# Engineering a nanobody against acylphosphatase

The target is acylphosphatase: MFGYGLNVFWLLTHFILFPLSQFAMSSKYASVDFEIFGNVQGVCFRMYTEDQAKKLGVNGWVKNTRQGTVIGQVQGPPEKVSEMKHWLRYVGSPSSRIDRAEFTNERDISKLEIRGFGTRY

The starting nanobody, numbered sequentially along its chain, is: AVQLQASGGGFVQPGGSLRLSCAASGFTSSIYIMGWFRQAPGKEREFVSSIPSYSGTTNYADSVKGRFTISRDNSKNTVYLQMNSLRAEDTATYYCAKIDYFLGATEEVYWGQGTQVTVSS

Modelled complex:
């Protein structure tokens, strides 16, 4: 369900009100770091994260920590990064229990900094 | 202002079906995720299903996969949850939510009023 109210008159009025510098600085991608807490190790979480990232078309990496959490980074089109954050927060692997997700260092980027999506050790 | 109207709850026997609806209005963004959550008495609210405004990539909690289907109707700005093969443990208040991850590290969740689903012999 897309409910955009986009029309020519609206665009012209909003274009005047938004400075040209903001238009010239438009970013194509987003980047976010994550840490996932809960029962998230030993449940194939990293494998499912990699699979989901490939399905969504986002780049990045995922790793287990010694503290029992899962960390990583996601980069891609902002809407796909949003879908990946949602998956990491609410869905996860079938056997996982996600208690909390922390997202940090969220920023707009003009170029992808990471090629592909992979597990780090 | 964001308004979310959930409806379609009721009483049903085990094995039965219900279809929930969530009519949405007042959105200022075209990119968001719509979700269904549920809360049984004495329990924490839990994720059920979600669908992005801009794609058909759906997510489901493991406990409802294969029984529940989320969908959108673009012409009515409405999200549906088709619930089949209902079980007693599906008894809960079901909430529709708009979820936005684009505003930095903190998610913004806008909740509708709930609709009661009761599955009992």
């Amino acid at each position: 369900m897309f409910g955009y109210g986009l029309n020519v008159f609206w665009l012209l009025t909003h274009f005047i009100l938004f400075p040209l510098s903001q238009f010239a600085m438009s970013s194509k991608y987003a980047s976010v770091d994550f840490e996932i807490f809960g029962n998230v190790q030993g449940v194939c979480f990293r494998m499912y994260t990699e699979d989901q990232a490939k399905k969504l078309g986002v780049n990045g990496w995922v790793k287990n920590t010694r503290q029992g959490t899962v960390i990583g980074q996601v980069q891609g089109p902002p809407e796909k990064v949003s879908e990946m954050k949602h998956w990491l927060r609410y869905v996860g692997s079938p056997s996982s229990r996600i208690d909390r997700a922390e997202f940090t260092n969220e920023r707009d980027i003009s170029k992808l900094e990471i090629r592909g999506f992979g597990t780090r050790y | 202002a964001v308004q979310l109207q959930a409806s379609g709850g009721g009483f049903v026997q085990p094995g039965g079906s219900l279809r929930l609806s969530c009519a949405a209005s007042g959105f200022t963004s075209s990119i968001y995720i719509m979700g269904w959550f549920r809360q049984a008495p004495g329990k924490e609210r839990e994720f059920v299903s979600s669908i992005p405004s801009y794609s058909g990539t759906t997510n489901y909690a493991d406990s409802v996969k294969g029984r529940f289907t989320i969908s959108r109707d673009n012409s009515k700005n409405t999200v549906y949850l088709q619930m089949n093969s209902l079980r007693a443990e599906d008894t809960a208040t079901y909430y529709c939510a708009k979820i936005d991850y684009f505003l930095g590290a903190t998610e913004e969740v806008y909740w509708g009023q709930g609709t009661q689903v009761t599955v009992s012999s």

All structures and binding effects described here come from computed models of the complex, not from measurements.

## Step 1: S53E

Glutamate replaces Ser53, a residue in the nanobody's CDR2 loop with no consistent target contact. Predicted binding is essentially unchanged, and the starting design remains the parent sequence. Glu53 finds no steady partner either, although elsewhere binder Ile99 now rests against target Tyr90.

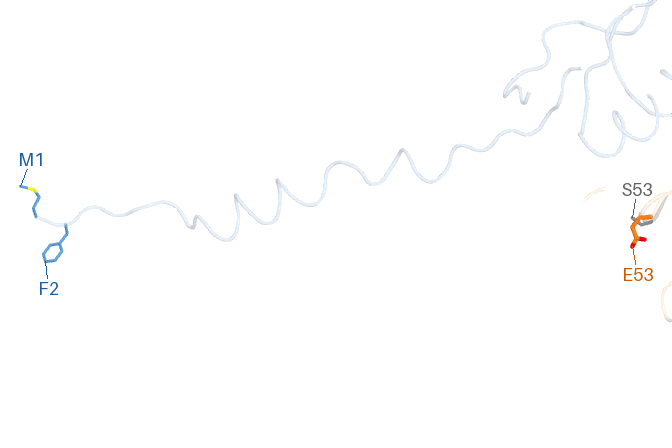
S53E is shown with the old side chain in gray, the new one in orange, and target Met1 and Phe2 in blue. Each close-up shows one of several predicted models, with close polar atoms joined by dashes; the discussion ignores those that don't recur across predictions.

## Step 2: A105S

Ala105 in CDR3, which grazes target Phe103 and Glu106, becomes serine. The replacement makes little difference to predicted binding and is not kept. The nanobody shifts on the target and Ser105 only brushes Glu106, suggesting that the hydroxyl adds nothing useful.

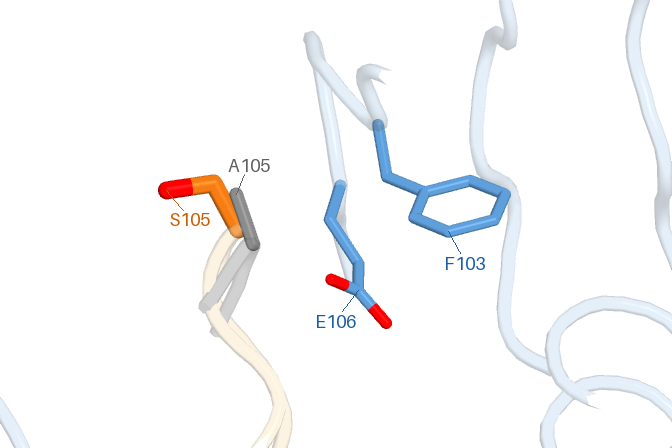
A105S appears with target Phe103 and Glu106, the old binder laid onto the new pose.

## Step 3: I33V

Ile33 in CDR1 lies against target His86 and is shortened to valine. Predicted binding is greatly reduced, so isoleucine stays. The variant has no reliably modelled position on the target; the missing carbon may be needed to reach the histidine ring.

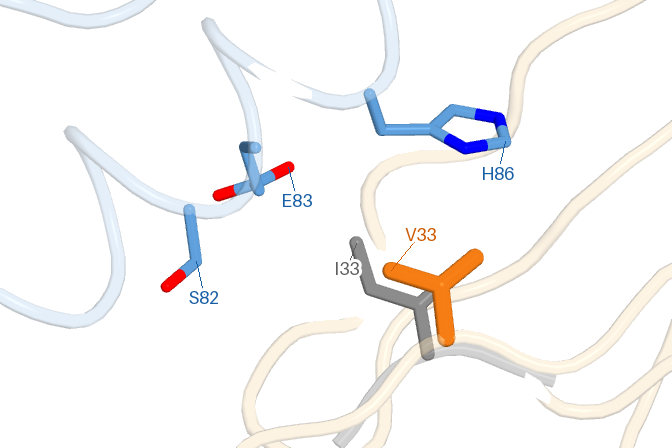
I33V is shown with target Ser82, Glu83 and His86.

## Step 4: T57K

Lysine replaces Thr57, a CDR2 residue in light contact with target Leu56 and Glu83. Predicted binding falls sharply, and the replacement is discarded. No dependable complex emerges, perhaps because a long, positively charged side chain is hard to accommodate here.

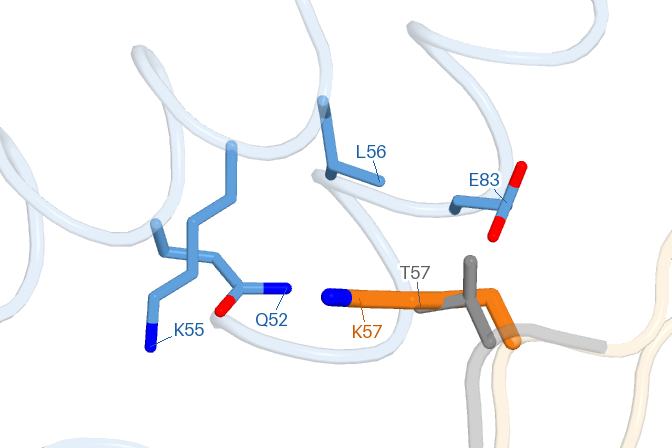
T57K is drawn with target Gln52, Lys55, Leu56 and Glu83.

## Step 5: I99N

Ile99 in CDR3, which only skims target His86, becomes asparagine. A large reduction in predicted binding follows, and Ile99 is retained. The nanobody's placement becomes uncertain. So faint a contact hardly explains this, but the hydrophobic side chain may also support the loop.

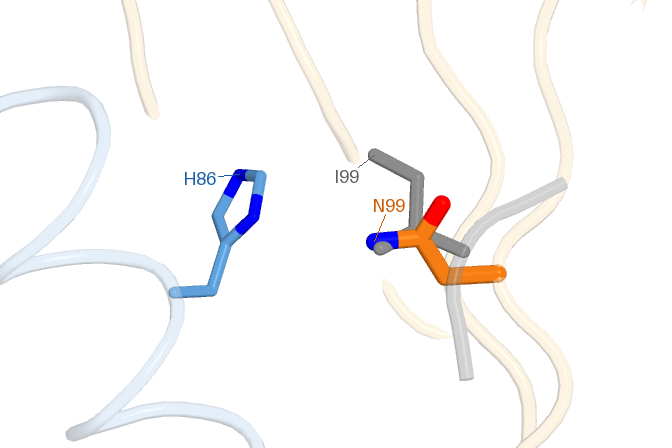
I99N appears with target His86, the variant laid onto the earlier design's pose.

## Step 6: S50Y

Ser50 in CDR2 sits against target His86 and hydrogen-bonds to it. Replacing it with tyrosine greatly reduces predicted binding, so serine stays. The model yields no convincing arrangement, plausibly because an aromatic ring cannot fit where a small hydroxyl meets the histidine.

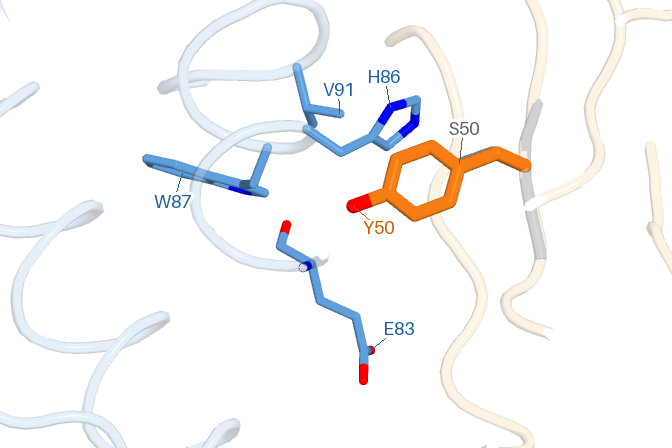
S50Y, laid onto the earlier design's pose, is shown with target Glu83, His86, Trp87 and Val91.

## Step 7: Y101N

Asparagine replaces Tyr101 in CDR3, which contacts target Ser82, Lys85 and His86 and hydrogen-bonds to the histidine. Predicted binding is severely reduced, and the variant is dropped. It cannot be placed with confidence. Asparagine can form hydrogen bonds, but probably cannot replace the ring's reach and broad surface.

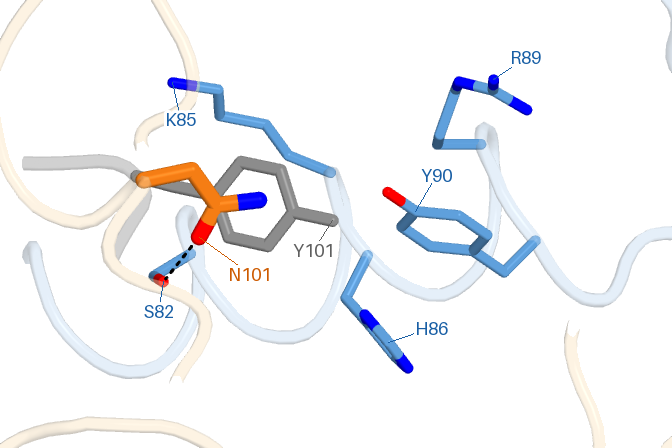
Y101N is drawn with target Ser82, Lys85, His86, Arg89 and Tyr90.

## Step 8: Y101D

The same Tyr101, lying along target Ser82, Lys85 and His86, becomes aspartate. Predicted binding again drops steeply, and tyrosine is kept. No trustworthy complex results, even though target Lys85 offers an opposite charge. Both replacements point to loss of the tyrosine side chain as the likely cause.

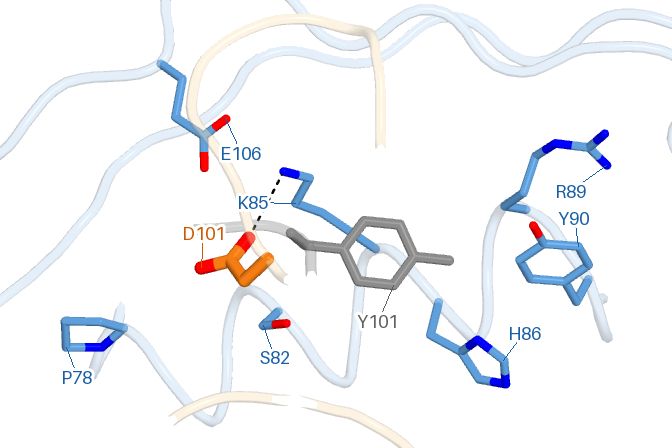
Y101D appears among target residues including Lys85, His86 and Arg89.

## Step 9: L103R

Leu103 in CDR3 has no persistent target contact and is changed to arginine. Predicted binding is improved, and this variant becomes the parent sequence. Arg103 lies against target Glu106 and Asp108, forming a salt bridge with the latter. The gain probably comes from reaching a patch that leucine misses in this version of the loop.

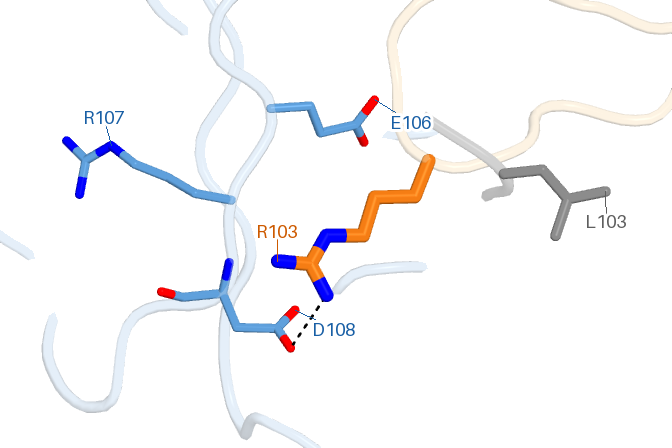
L103R is shown with target Glu106, Arg107 and Asp108.

## Step 10: N59V

Valine replaces Asn59, a CDR2 residue resting on target Val91. Predicted binding is much reduced, so Asn59 stays. The modelled binding mode is unreliable. Although pairing two valines looks reasonable, asparagine's shape or polarity may matter more than added hydrophobicity.

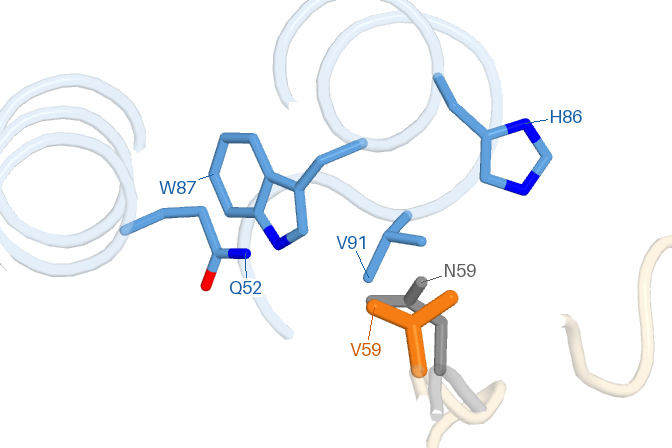
N59V is drawn with target Gln52, His86, Trp87 and Val91.

## Step 11: S50Q

Ser50, the CDR2 hydrogen-bond partner of target His86, becomes glutamine. The result is a large loss of predicted binding, and the replacement is rejected. As with tyrosine, no well-defined complex forms in the model, suggesting that the position needs small size and that polarity alone is insufficient.

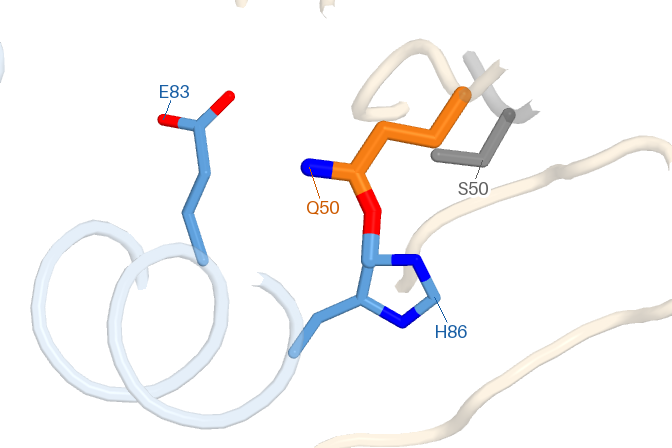
S50Q appears with target Glu83 and His86.

## Step 12: F102P

Proline replaces Phe102 in CDR3, which makes a backbone hydrogen bond to target Lys85 in the parent sequence. Predicted binding improves, and F102P is carried forward with L103R. Pro102 loses that bond and only grazes target Lys85 and Glu106. The contacts do not explain the gain; proline may restrict the loop to a favorable shape.

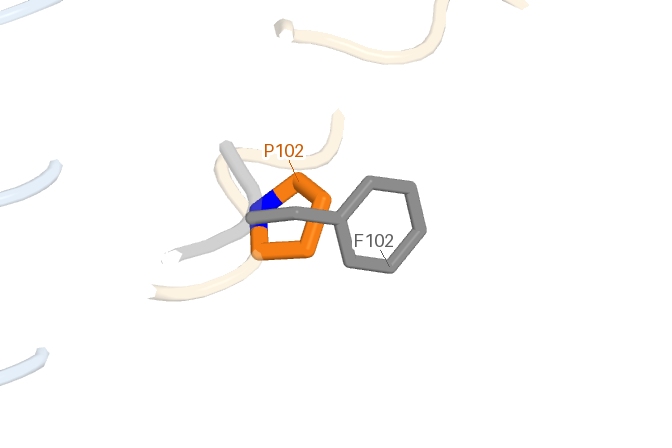
F102P is shown with no target residue close enough to be drawn.

## Step 13: N59V

Asn59 in CDR2, still against target Val91, is changed to valine again, now with Pro102 present. Predicted binding is reduced, though less severely than before, and asparagine is retained. Val59 keeps the Val91 contact, and binder Thr57 gains a backbone hydrogen bond to target Glu83. These contacts leave the loss unexplained, but both backgrounds favor the amide over the branched hydrophobic group.

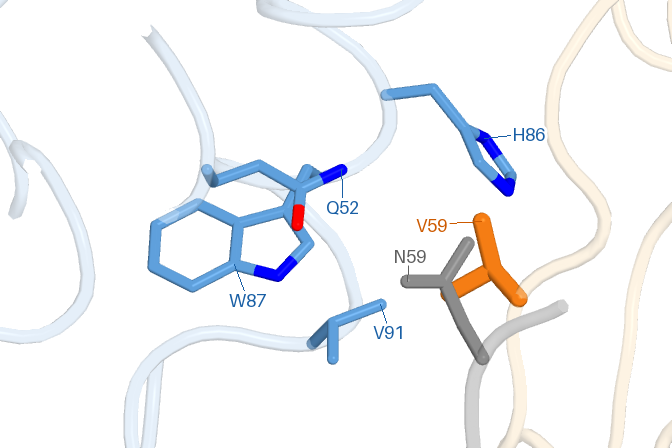
N59V appears beside target Gln52, His86, Trp87 and Val91.

## Step 14: R103L

Arg103 in CDR3, which touches target Glu106 and forms a salt bridge with Asp108, reverts to leucine. Predicted binding is about the same, and the parent sequence keeps arginine. Leu103 now contacts target Glu106, Arg107 and Asp108. Pro102 may position the loop so that packing can substitute for charge pairing.

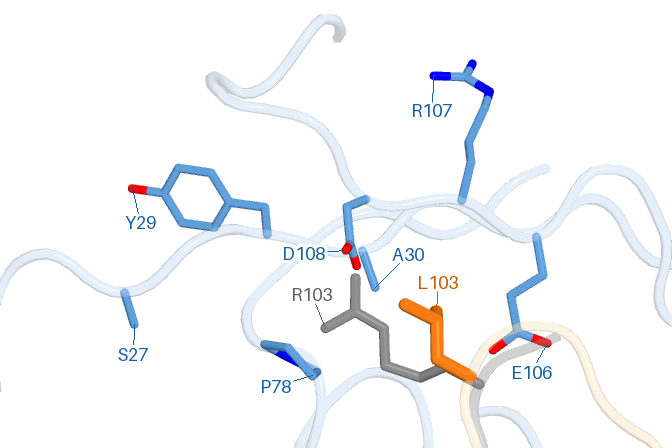
R103L is drawn among target residues including Glu106, Arg107 and Asp108.

## Step 15: P52A

Pro52 in CDR2 rests against target Glu83 and becomes alanine. This improves predicted binding, and P52A joins the parent sequence. Ala52 keeps the contact, while binder Ser55 and Thr57 gain hydrogen bonds to Glu83. Binder Tyr54 loses its packing and hydrogen bond with Glu83, along with its bond to the backbone of target Glu79. Removing the proline ring probably lets CDR2 rearrange and offer two small hydroxyl-bearing residues to the carboxylate.

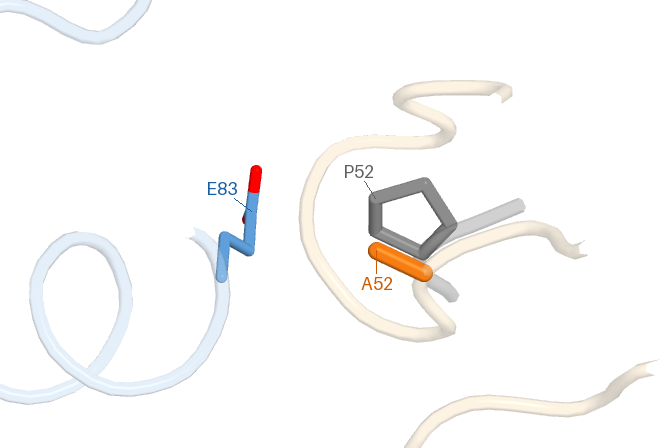
P52A is shown with target Glu83.

## Step 16: I33L

Leucine replaces Ile33, the CDR1 neighbor of target His86. Predicted binding holds roughly steady, so isoleucine remains. Leu33 preserves the histidine contact, although binder Ile99 loses its contact with target Tyr90. Taken with I33V, this suggests that side-chain size matters more here than branching pattern.

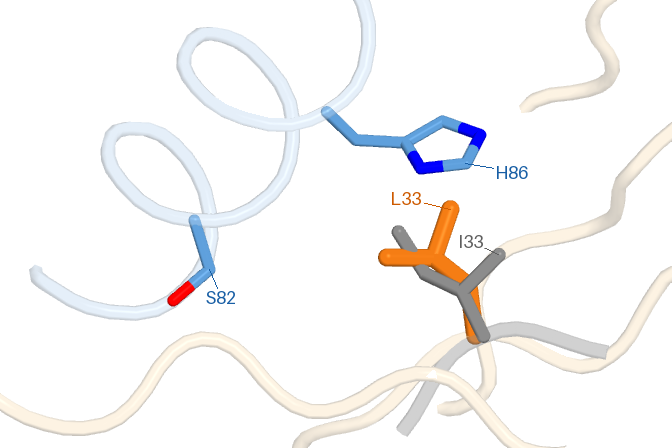
I33L appears with target Ser82 and His86.

## Step 17: T57L

Thr57 in CDR2, now hydrogen-bonded to target Glu83, becomes leucine. There is no appreciable change in predicted binding, and threonine stays. Leu57 gives up the bond and settles against target Leu56, so hydrophobic packing appears to offset the lost polar interaction.

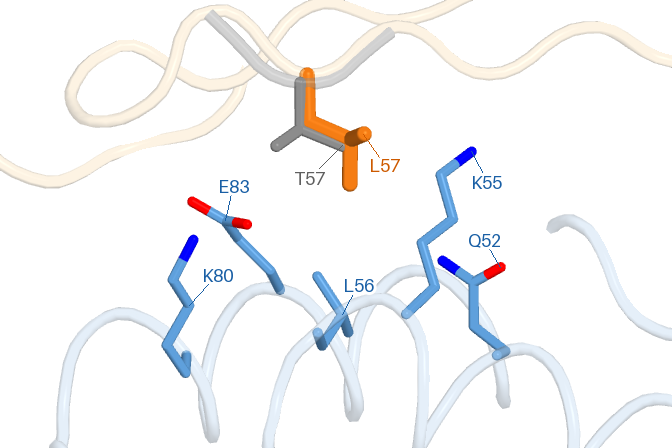
T57L is drawn with target Gln52, Lys55, Leu56, Lys80 and Glu83.

## Step 18: R103V

Valine replaces Arg103 in CDR3, the partner of target Glu106 and Asp108. Predicted binding is effectively unchanged, and the replacement is not adopted. Val103 touches Glu106 but cannot form the salt bridge. Elsewhere, binder Tyr101 gains contact with target Ser82, binder Ile99 leaves target Tyr90, and binder Glu107 loses its packing and salt bridge with target Arg89. A positive charge at binder position 103 again seems dispensable with Pro102 present.

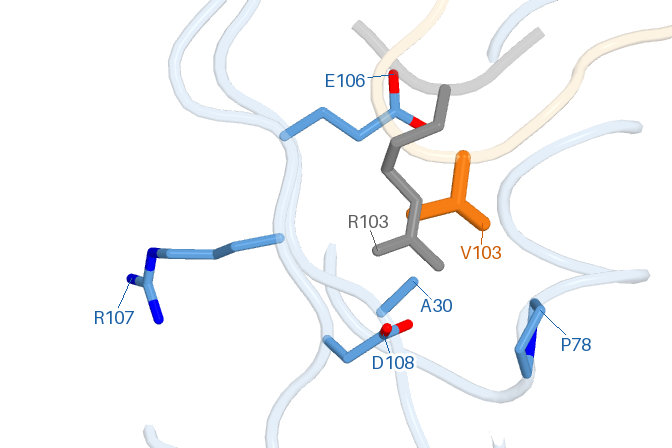
R103V appears with target Ala30, Pro78, Glu106, Arg107 and Asp108.

## The resulting design: P52A/F102P/L103R

The best design carries P52A/F102P/L103R. Its interface is modelled with confidence, and its predicted binding is greatly improved over the start.

Its sequence is: AVQLQASGGGFVQPGGSLRLSCAASGFTSSIYIMGWFRQAPGKEREFVSSIASYSGTTNYADSVKGRFTISRDNSKNTVYLQMNSLRAEDTATYYCAKIDYPRGATEEVYWGQGTQVTVSS

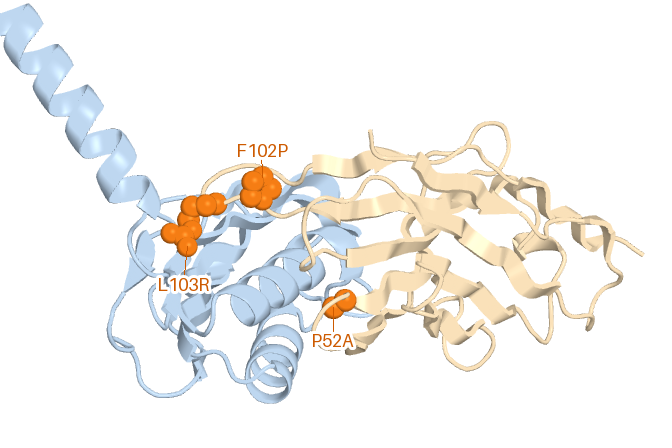
The whole complex shows the target in pale blue, the binder in pale orange, and side chains that differ from the start as orange spheres.

## What this target wants from a binder

The predictions favor a close fit around the target's helical residue His86. On the binder, that means a hydrophobic side chain of isoleucine or leucine size at 33, a small serine at 50, and tyrosine at 101. Nearby, target Tyr90 and Val91 are covered by binder Phe37, Phe47, Asn59 and Ile99, while binder Glu107 bonds to target Arg89 and Tyr90. The roles of the two phenylalanines and Glu107 rest on modelled contacts alone.

Around this core, loop shape appears to matter. Alanine is favored over proline at binder position 52, with Ser55 and Thr57 hydrogen-bonding to target Glu83, whereas proline is favored over phenylalanine at 102. Binder position 103 benefits from reaching the patch around target Glu106, and with Pro102 present, arginine, leucine and valine serve about equally. Binder position 57 also accepts leucine in the Ala52 background.

The predictions disfavor shrinking binder Ile33, enlarging Ser50, exchanging Ile99 or Tyr101 for short polar residues, and placing lysine at 57 or valine at 59.